Biochemist: The target is Enterocin A Immunity, from Lactobacillus; the sequence may be one domain of it.

Target sequence: MEYQEYISLLEAFRLSLTAENDPNIVQIVEQINETVANLKTGKYHAVALTSQLFDVVSLVENLMAFNDLKLNAFQSKVWNKLRDATYQRYTKDGNLLNFIPFP

Starting binder, a 73-residue minibinder: EEEEEEETDILIFLKFRVFHAMFKAFEEYQEVTELAKETGNEEVEEIAKPLKAILRPFFRLYEFLAKLLKEKQ

A model of the two together, with the target as the first chain:
Amino acid sequence: MEYQEYISLLEAFRLSLTAENDPNIVQIVEQINETVANLKTGKYHAVALTSQLFDVVSLVENLMAFNDLKLNAFQSKVWNKLRDATYQRYTKDGNLLNFIPFP
Amino acid sequence: EEEEEEETDILIFLKFRVFHAMFKAFEEYQEVTELAKETGNEEVEEIAKPLKAILRPFFRLYEFLAKLLKEKQ
């Protein structure tokens, strides 16, 4: 159930992007597909799941800062949901992990 | 076996610390670029340049840590 919520956010963002041949978009879609495949294995729990989500967020922000990636209004709305959910997960799980990063 | 698990835990911890710093720096960069865009102020836009320059090593360090973790798995 936890995985399905994040998979749904990732897939929604990917689907908002599939009409593009932009190399930035291709790179993001490839990262999302890899992350979704990893989450579906069920091997990524707790901070490992957060780490997988971070790889997507980091890539998108890197492309925005350095590769002129721009999202339209709909893509931005879906992106913001994914980004916010990822950061909220980090802050809730990470508050106890500041001194002990993993259980 | 114990040494490899400790190395992996350390790398994940560092990746999270780098991600947190990177995420916050990116928020500041976006706020400054939006302010420059809204005001048309060239001096504000010049401030965004060093913020952008600071982001690049954070993103590179994050990518390096992510690659190392992938190789350990």

Structural biologist: Everything here is computed, not measured: the structures are predicted, and each effect on binding is a judgment from how a structure prediction model rates the interface.

Biochemist: First variant, two swaps on the binder's helix 2. Phe59Ile replaces a ring that packs against the target's Ser58, Glu61, Asn62 and Phe66. Ala66Ser changes a residue that only grazes the target's Asp55. I'm worried the pair might wreck binding. Should I be?

Structural biologist: Yes, binding is predicted to worsen, so the baseline stays as it is. Ile59 keeps Asn62 and Phe66 but loses Ser58 and Glu61, while Ser66 still just grazes Asp55. The binder's Lys70 also loses its salt bridge with the target's Glu34. The smaller, non-aromatic Ile59 probably covers less surface, though two swaps came together.

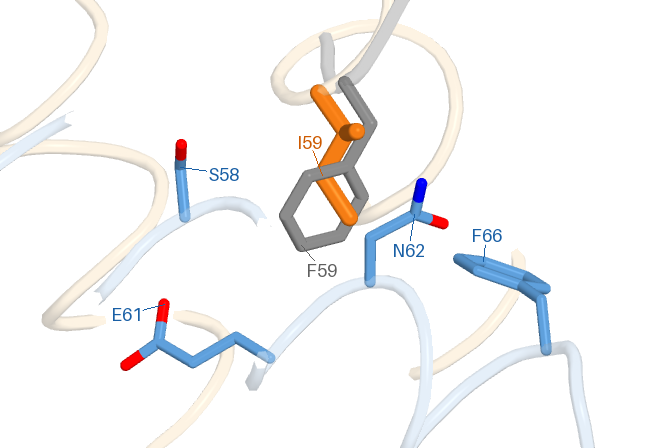
Close-up of Phe59Ile, with the old side chain in gray, the new one in orange and the target's Ser58, Glu61, Asn62 and Phe66 in blue. Only one of the repeated predictions is pictured each time, with dashes for its possible hydrogen bonds; the text goes by what most predictions agree on, which may be fewer bonds.

Biochemist: Weaker or stronger: the binder with Lys24His? Lys24 is on helix 1 and makes only slight contact with the target's Tyr87.

Structural biologist: Neither, by the prediction, and the swap isn't kept. His24 does gain a hydrogen bond to Tyr87. One added polar contact here apparently isn't enough to shift the result.

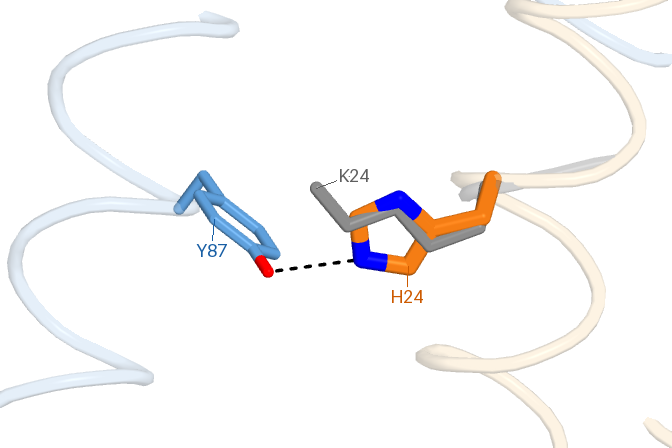
Close-up of Lys24His beside the target's Tyr87.

Biochemist: Now two swaps on helix 1, Ile12Leu and His20Asp. Ile12 has no steady contact with the target. His20 hydrogen-bonds to the target's Tyr90 and packs against it. How do they alter the way the binder recognises the target?

Structural biologist: Predicted recognition improves, and both swaps join the baseline. Leu12 now rests on the target's Val47. Asp20 stays against Tyr90, but its hydrogen bond goes to Tyr87 instead. A small acidic side chain plausibly suits this pair of tyrosines, yet Leu12 may deserve some or all of the credit.

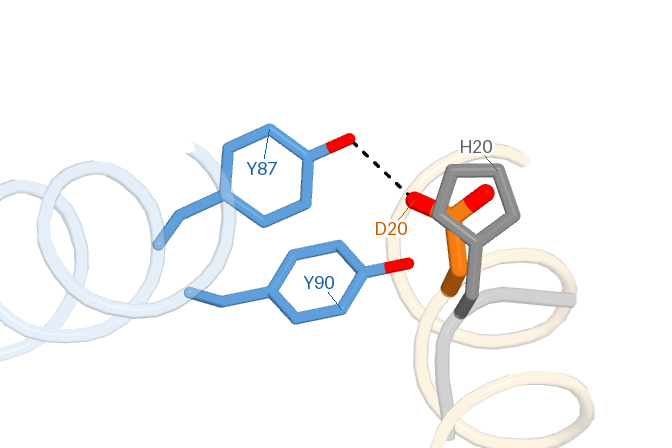
Close-up of His20Asp with the target's Tyr87 and Tyr90.

Biochemist: Next, three swaps: Phe16Trp and Gln30Tyr on helix 1, Leu55Lys on helix 2. Phe16 is buried among the target's Val47, Thr50, Ser51, Phe54 and Tyr90. Gln30 brushes Met64 and Arg83, and Leu55 lies against Phe66. If we introduced them, should we expect the binder to improve?

Structural biologist: No, expect a decline, and a large one. The baseline is unchanged. The model can no longer place any of the three new side chains with confidence, so there are no dependable new contacts to read. Putting a charged lysine where leucine met Phe66 may contribute, but the trio can't be untangled.

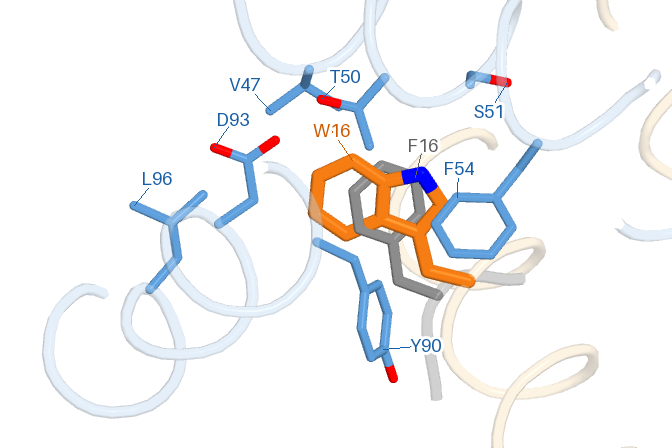
Close-up of Phe16Trp with the target's Val47, Thr50, Ser51, Phe54, Tyr90, Asp93 and Leu96.

Biochemist: Let's take Phe59Ile by itself, on the baseline that now carries Leu12 and Asp20. Phe59 still touches the target's Ser58, Glu61, Asn62 and Phe66. I'm worried this might wreck binding. Should I be?

Structural biologist: Yes, binding is predicted to worsen, and Phe59 stays. Ile59 again reaches only Asn62 and Phe66. Elsewhere, the binder's Glu27 gains a salt bridge with the target's Arg83, while the binder's Phe23 loses the target's Val57. The likeliest reason is the lost aromatic bulk, which the new salt bridge doesn't make up for.

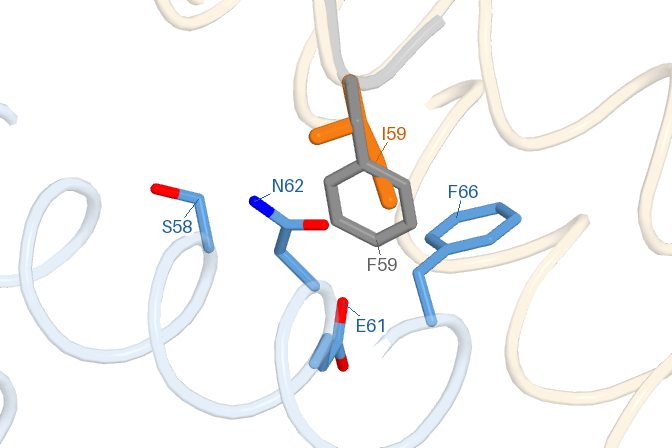
Close-up of Phe59Ile with the target's Ser58, Glu61, Asn62 and Phe66.

Biochemist: Weaker or stronger: the binder with Phe16Gly, Tyr29Trp and Tyr62Phe? Phe16, on helix 1, packs against the target's Val47, Thr50, Ser51, Phe54 and Tyr90. Tyr29, also on helix 1, sits on Ala65. Tyr62, on helix 2, packs against Phe54, Asp55 and Ser58, and hydrogen-bonds to Asp55 and to the backbone of Phe54 and Asp55.

Structural biologist: Stronger, as predicted, so all three swaps are carried forward. Gly16 gives up the side-chain packing but makes a backbone hydrogen bond to Tyr90. Trp29 stays on Ala65. Phe62 keeps its packing and drops the hydrogen bonds. Leu12 moves from Val47 to Ala48, and Phe23 loses Val57. On paper that is fewer contacts, so the list doesn't explain the gain, and no single swap can claim it.

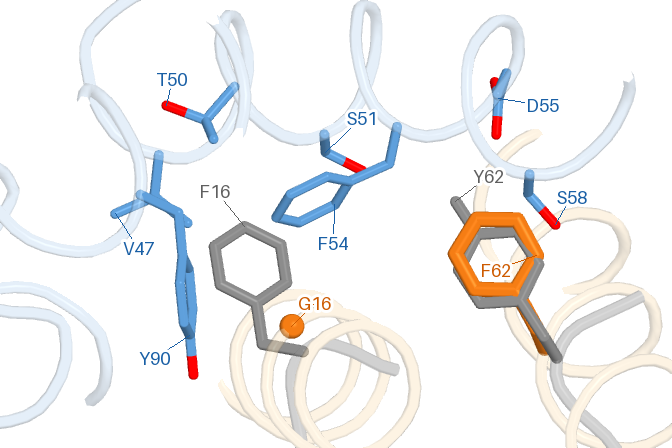
Close-up of Phe16Gly and Tyr62Phe with the target's Val47, Thr50, Ser51, Phe54, Asp55, Ser58 and Tyr90.

Biochemist: Three swaps on helix 2: Phe59Tyr, Phe62Tyr and Lys70Gln. Phe59 has its usual four neighbours, Ser58, Glu61, Asn62 and Phe66. Phe62 packs against the target's Phe54, Asp55 and Ser58. Lys70 forms a salt bridge with Glu34. How do these alter the way the binder recognises the target?

Structural biologist: Predicted recognition worsens, and none is kept. Tyr59 holds only Ser58 and Asn62. Tyr62 recovers its hydrogen bonds to Asp55 and to the backbone of Phe54 and Asp55. Gln70 merely skims Glu34, and the binder's Glu63 loses its hydrogen bond to Asn62. Uncharged glutamine can't form a salt bridge, which may be part of the cost, but the three effects aren't separated.

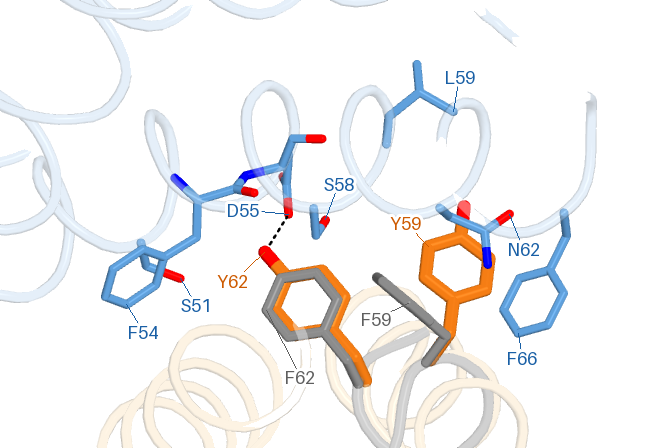
Close-up of Phe62Tyr and Phe59Tyr with the target's Ser51, Phe54, Asp55, Ser58, Leu59, Asn62 and Phe66.

Biochemist: Phe19Leu on helix 1 together with Arg56Ile on helix 2. Phe19 packs against the target's Phe54 and Val57, and Arg56 lies along Phe66. If we introduced both, should we expect the binder to improve?

Structural biologist: No, expect a steep decline, so neither goes forward. Leu19 keeps Phe54 but loses Val57. Ile56 still lies on Phe66, and Glu63 loses its hydrogen bond to Asn62. The smaller Leu19 is a reasonable suspect, since it is the one that drops a packing partner, but this variant doesn't isolate it.

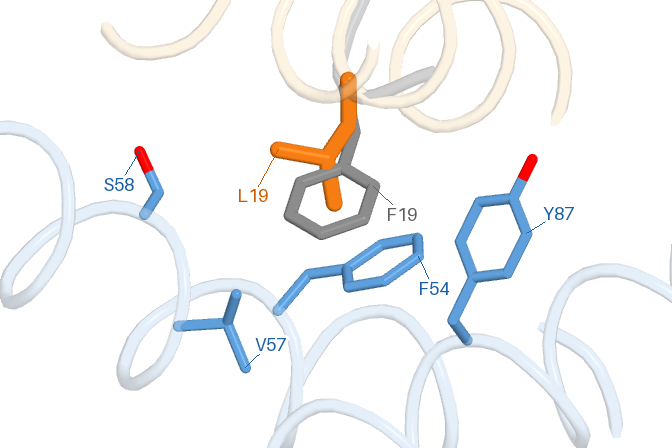
Close-up of Phe19Leu with the target's Phe54, Val57, Ser58 and Tyr87.

Biochemist: Phe59Ile once more, alone, now that the baseline has Gly16, Trp29 and Phe62. Phe59's contacts are still Ser58, Glu61, Asn62 and Phe66. I'm worried it might wreck binding. Should I be?

Structural biologist: Yes, the prediction is for worse binding, and the baseline holds. Ile59 is left with Asn62 and Phe66. The binder's Lys52 picks up packing on the target's Ala65, without rescuing the variant. The same inference fits: isoleucine is too small to replace the ring.

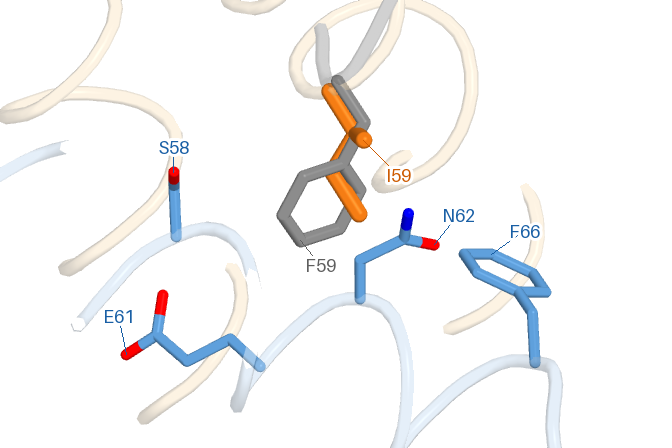
Close-up of Phe59Ile, on the updated baseline, with the target's Ser58, Glu61, Asn62 and Phe66.

Biochemist: Weaker or stronger: the binder with Phe23Leu? Phe23 is on helix 1 and packs against the target's Arg83 and Tyr87.

Structural biologist: Weaker, by the prediction, so Phe23 stays. Leu23 still meets Tyr87 but no longer packs on Arg83. With only one swap, the effect belongs to this position. A flat aromatic ring probably suits an arginine and a tyrosine better than leucine does.

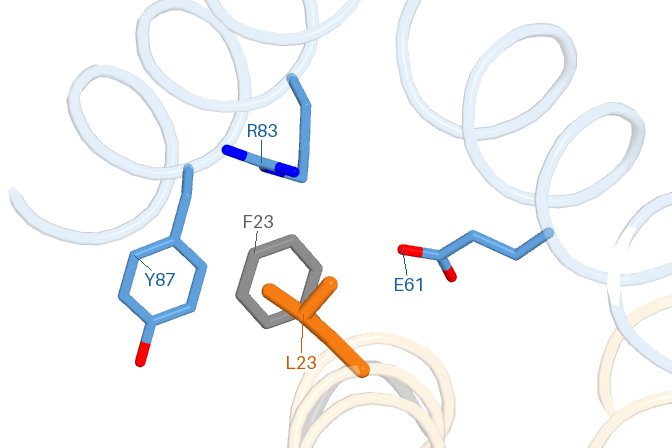
Close-up of Phe23Leu with the target's Glu61, Arg83 and Tyr87.

Biochemist: How does Phe26Thr alter the way the binder recognises the target? Phe26, further along helix 1, packs against Glu61 and Met64.

Structural biologist: Predicted recognition worsens, by a large margin, and Phe26 is retained. Thr26 has only a faint touch on Glu61. Nearby, Trp29 loses Ala65 and Phe59 loses Ser58. A small, polar threonine likely leaves the apolar contact with Met64 unfilled.

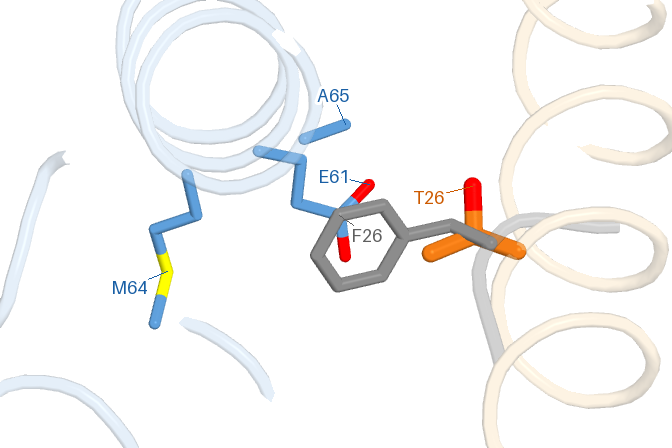
Close-up of Phe26Thr with the target's Glu61, Met64 and Ala65.

Biochemist: Two on helix 2: Ala66Leu and Lys70Met. Ala66 hardly meets the target's Asp55, and Lys70 holds its salt bridge with Glu34. If we introduced them, should we expect the binder to improve?

Structural biologist: No, expect a marked decline, and the baseline stays put. Leu66 now packs against Asp55, Met70 has no steady contact, and the binder's Phe13 gains packing on the target's Ile100. Methionine carries no charge to pair with Glu34, a plausible loss, but Leu66 could be equally to blame.

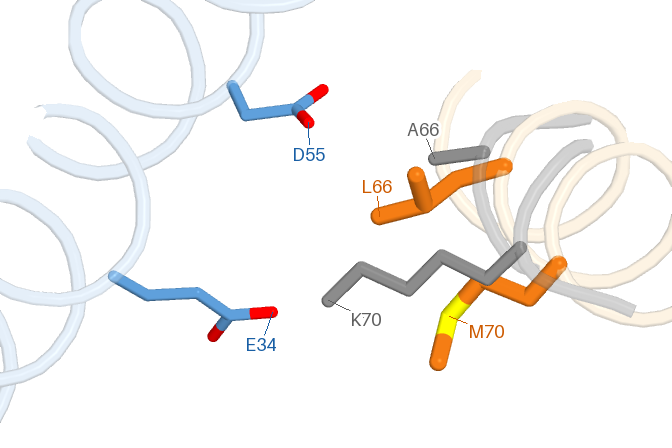
Close-up of Ala66Leu and Lys70Met with the target's Glu34 and Asp55.

Biochemist: Glu1Ser, in the loop at the binder's start. Glu1 has no steady contact with the target. I'm worried it might wreck binding. Should I be?

Structural biologist: No, it is predicted to enhance it, and Ser1 joins the baseline. Ser1 doesn't make steady contact either, so the interface offers no explanation.

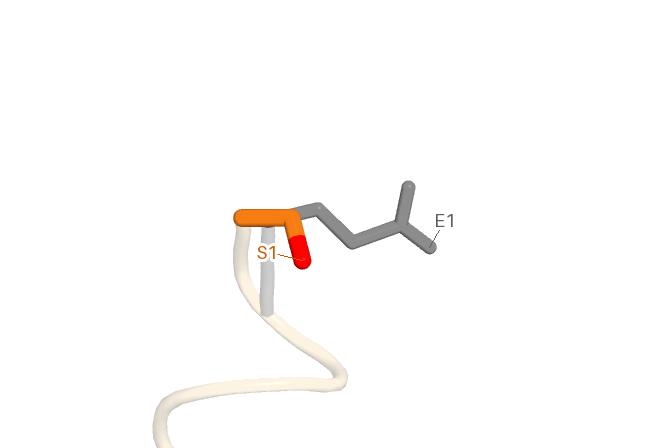
Close-up of Glu1Ser, with no target residue close enough to be drawn.

Biochemist: Weaker or stronger: the binder with Leu51Ala and Phe59Ile, both on helix 2? Leu51 has no steady target contact. Phe59 has Ser58, Glu61, Asn62 and Phe66.

Structural biologist: Weaker, as modelled, so neither is kept. Ala51 makes no steady contact, and Ile59 retains just Asn62 and Phe66. Trp29 gains Met64 and Lys52 gains Ala65. Phe59Ile alone already predicts a loss, so it could account for this one, and Leu51Ala can't be judged.

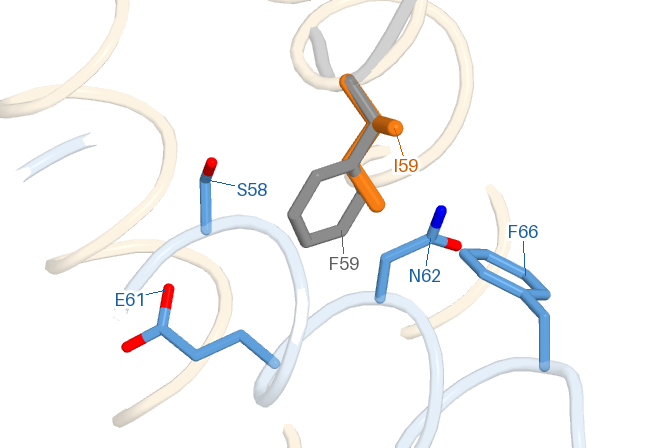
Close-up of Phe59Ile, from the variant that also has Leu51Ala, with the target's Ser58, Glu61, Asn62 and Phe66.

Biochemist: Then Phe59Ile without Leu51Ala, on the baseline with Ser1. The old ring has the same four neighbours. How does it alter the way the binder recognises the target?

Structural biologist: Predicted recognition worsens, and Phe59 remains. Ile59 loses Ser58 and Glu61 again, while Lys52 gains Ala65. The smaller side chain remains the likely cause, whichever baseline carries it.

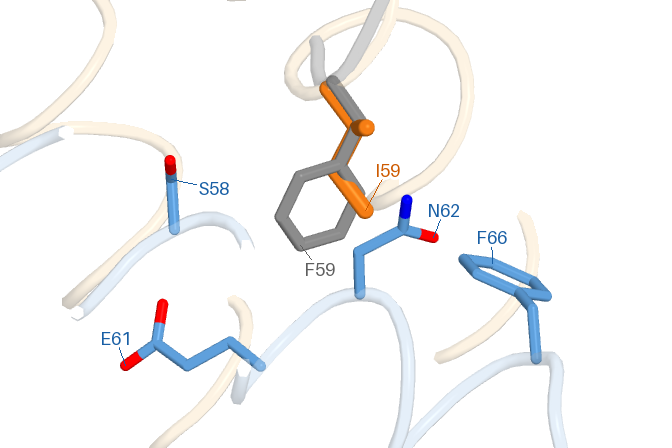
Close-up of Phe59Ile, on the baseline with Ser1, with the target's Ser58, Glu61, Asn62 and Phe66.

Biochemist: If we introduced Arg17Gln, should we expect the binder to improve? Arg17 is on helix 1 and barely reaches the target's Tyr90.

Structural biologist: No, expect no meaningful change, and Arg17 stays. Gln17 has the same marginal touch on Tyr90. The charge it removes seems to do little here.

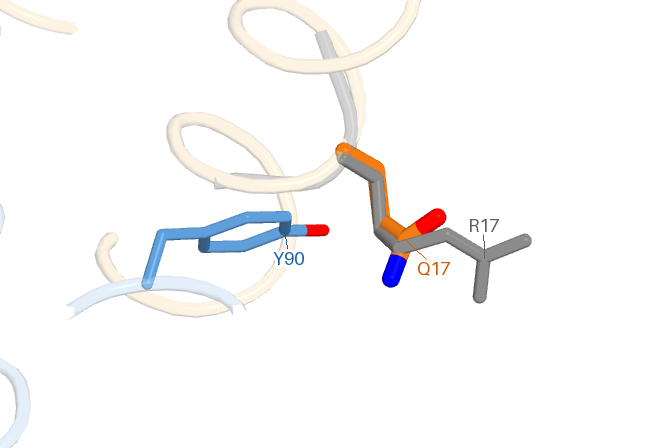
Close-up of Arg17Gln with the target's Tyr90.

Biochemist: Met22Ile, also on helix 1, where Met22 packs against Ser58. I'm worried it might wreck binding. Should I be?

Structural biologist: No, it is predicted to leave binding alone, and it isn't adopted. Ile22 has only light contact with Ser58 and Glu61, while Trp29 gains Met64. Both side chains are apolar, which may be why the exchange is tolerated.

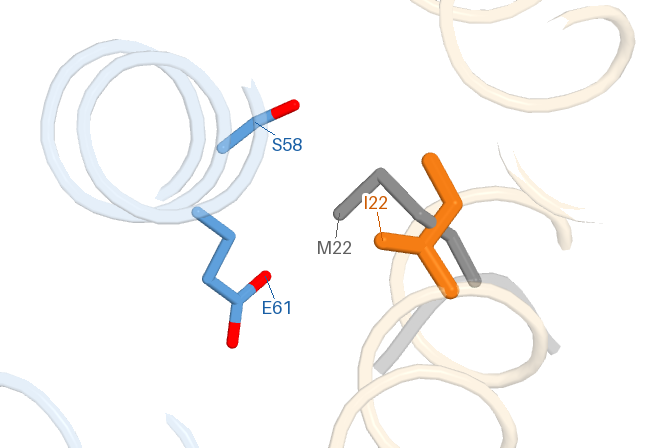
Close-up of Met22Ile with the target's Ser58 and Glu61.

Biochemist: Weaker or stronger: the binder with Arg56Met? Arg56, on helix 2, lies along the target's Phe66.

Structural biologist: Neither, by the prediction, so Arg56 stays. Met56 keeps the packing on Phe66, which suggests the charge isn't needed there. Phe13 loses its contact with the target's Phe102, at no visible cost.

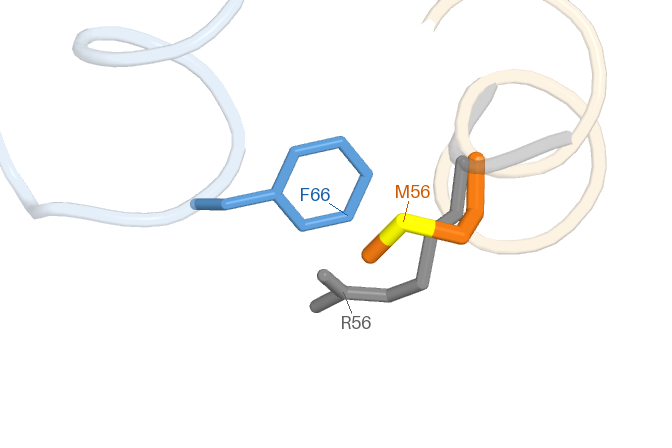
Close-up of Arg56Met with the target's Phe66.

Biochemist: Thr33Lys on helix 1 and Pro50Ala on helix 2. Neither old residue has a steady target contact. How do they alter the way the binder recognises the target?

Structural biologist: Predicted recognition is unchanged, and neither is adopted. The new residues make no steady contact either, which fits the flat result. Phe13 again loses Phe102.

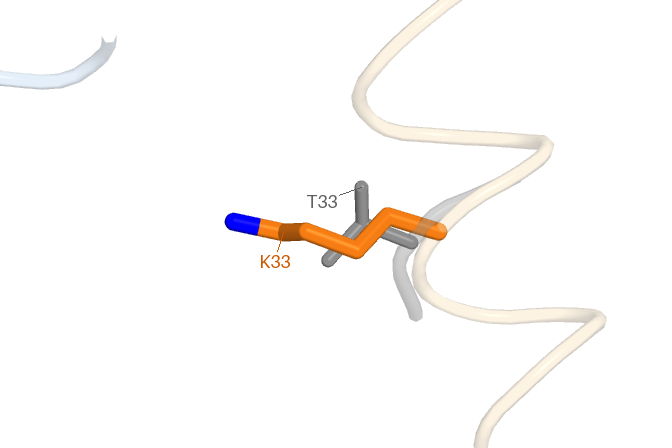
Close-up of Thr33Lys, with no target residue close enough to be drawn.

Biochemist: So which design is the overall best?

Structural biologist: The baseline with Glu1Ser, Ile12Leu, Phe16Gly, His20Asp, Tyr29Trp and Tyr62Phe. It is predicted to be far better than the start.

Final binder: SEEEEEETDILLFLKGRVFDAMFKAFEEWQEVTELAKETGNEEVEEIAKPLKAILRPFFRLFEFLAKLLKEKQ

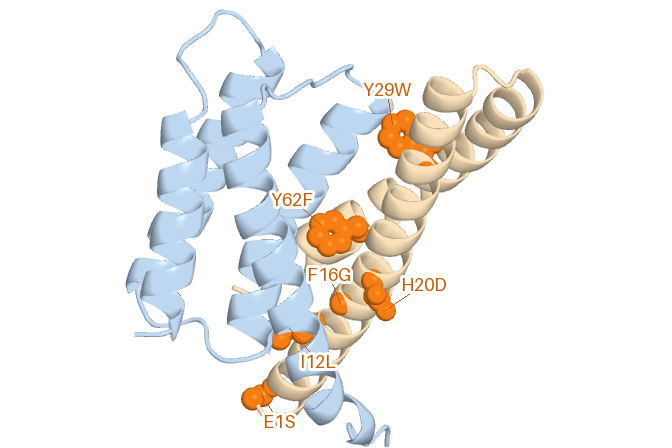
The whole final complex, with the target in pale blue, the binder in pale orange and the side chains that differ from the start as orange spheres.

Biochemist: What does this target want from a binder?

Structural biologist: The predictions favor aromatic rings along one face. Keep phenylalanine at 59, 26 and 23: isoleucine at 59, threonine at 26 and leucine at 23 each predict a loss on their own, with threonine costing most. Phenylalanine at 19 looks valuable too, though leucine was tried there only alongside Arg56Ile.

Biochemist: And the polar positions?

Structural biologist: Keep lysine at 70, facing Glu34; both replacements lose the salt bridge, but always in company with other swaps. Aspartate at 20 suits Tyr87 and Tyr90, with credit shared with Leu12. Gly16, Trp29 and Phe62 are favored as a set. At 17, 22, 24 and 56 there is some freedom, at least for the single swaps tried.

Biochemist: What should be avoided?

Structural biologist: Shrinking the rings that meet Glu61, Met64, Phe66, Arg83 and Tyr87. Be wary, with less certainty, of lysine at 55 against Phe66 and of changes at Ala66, since those appear only in losing combinations. And don't just count contacts: His24 gains a hydrogen bond for no predicted benefit, while Ser1 helps without touching the target.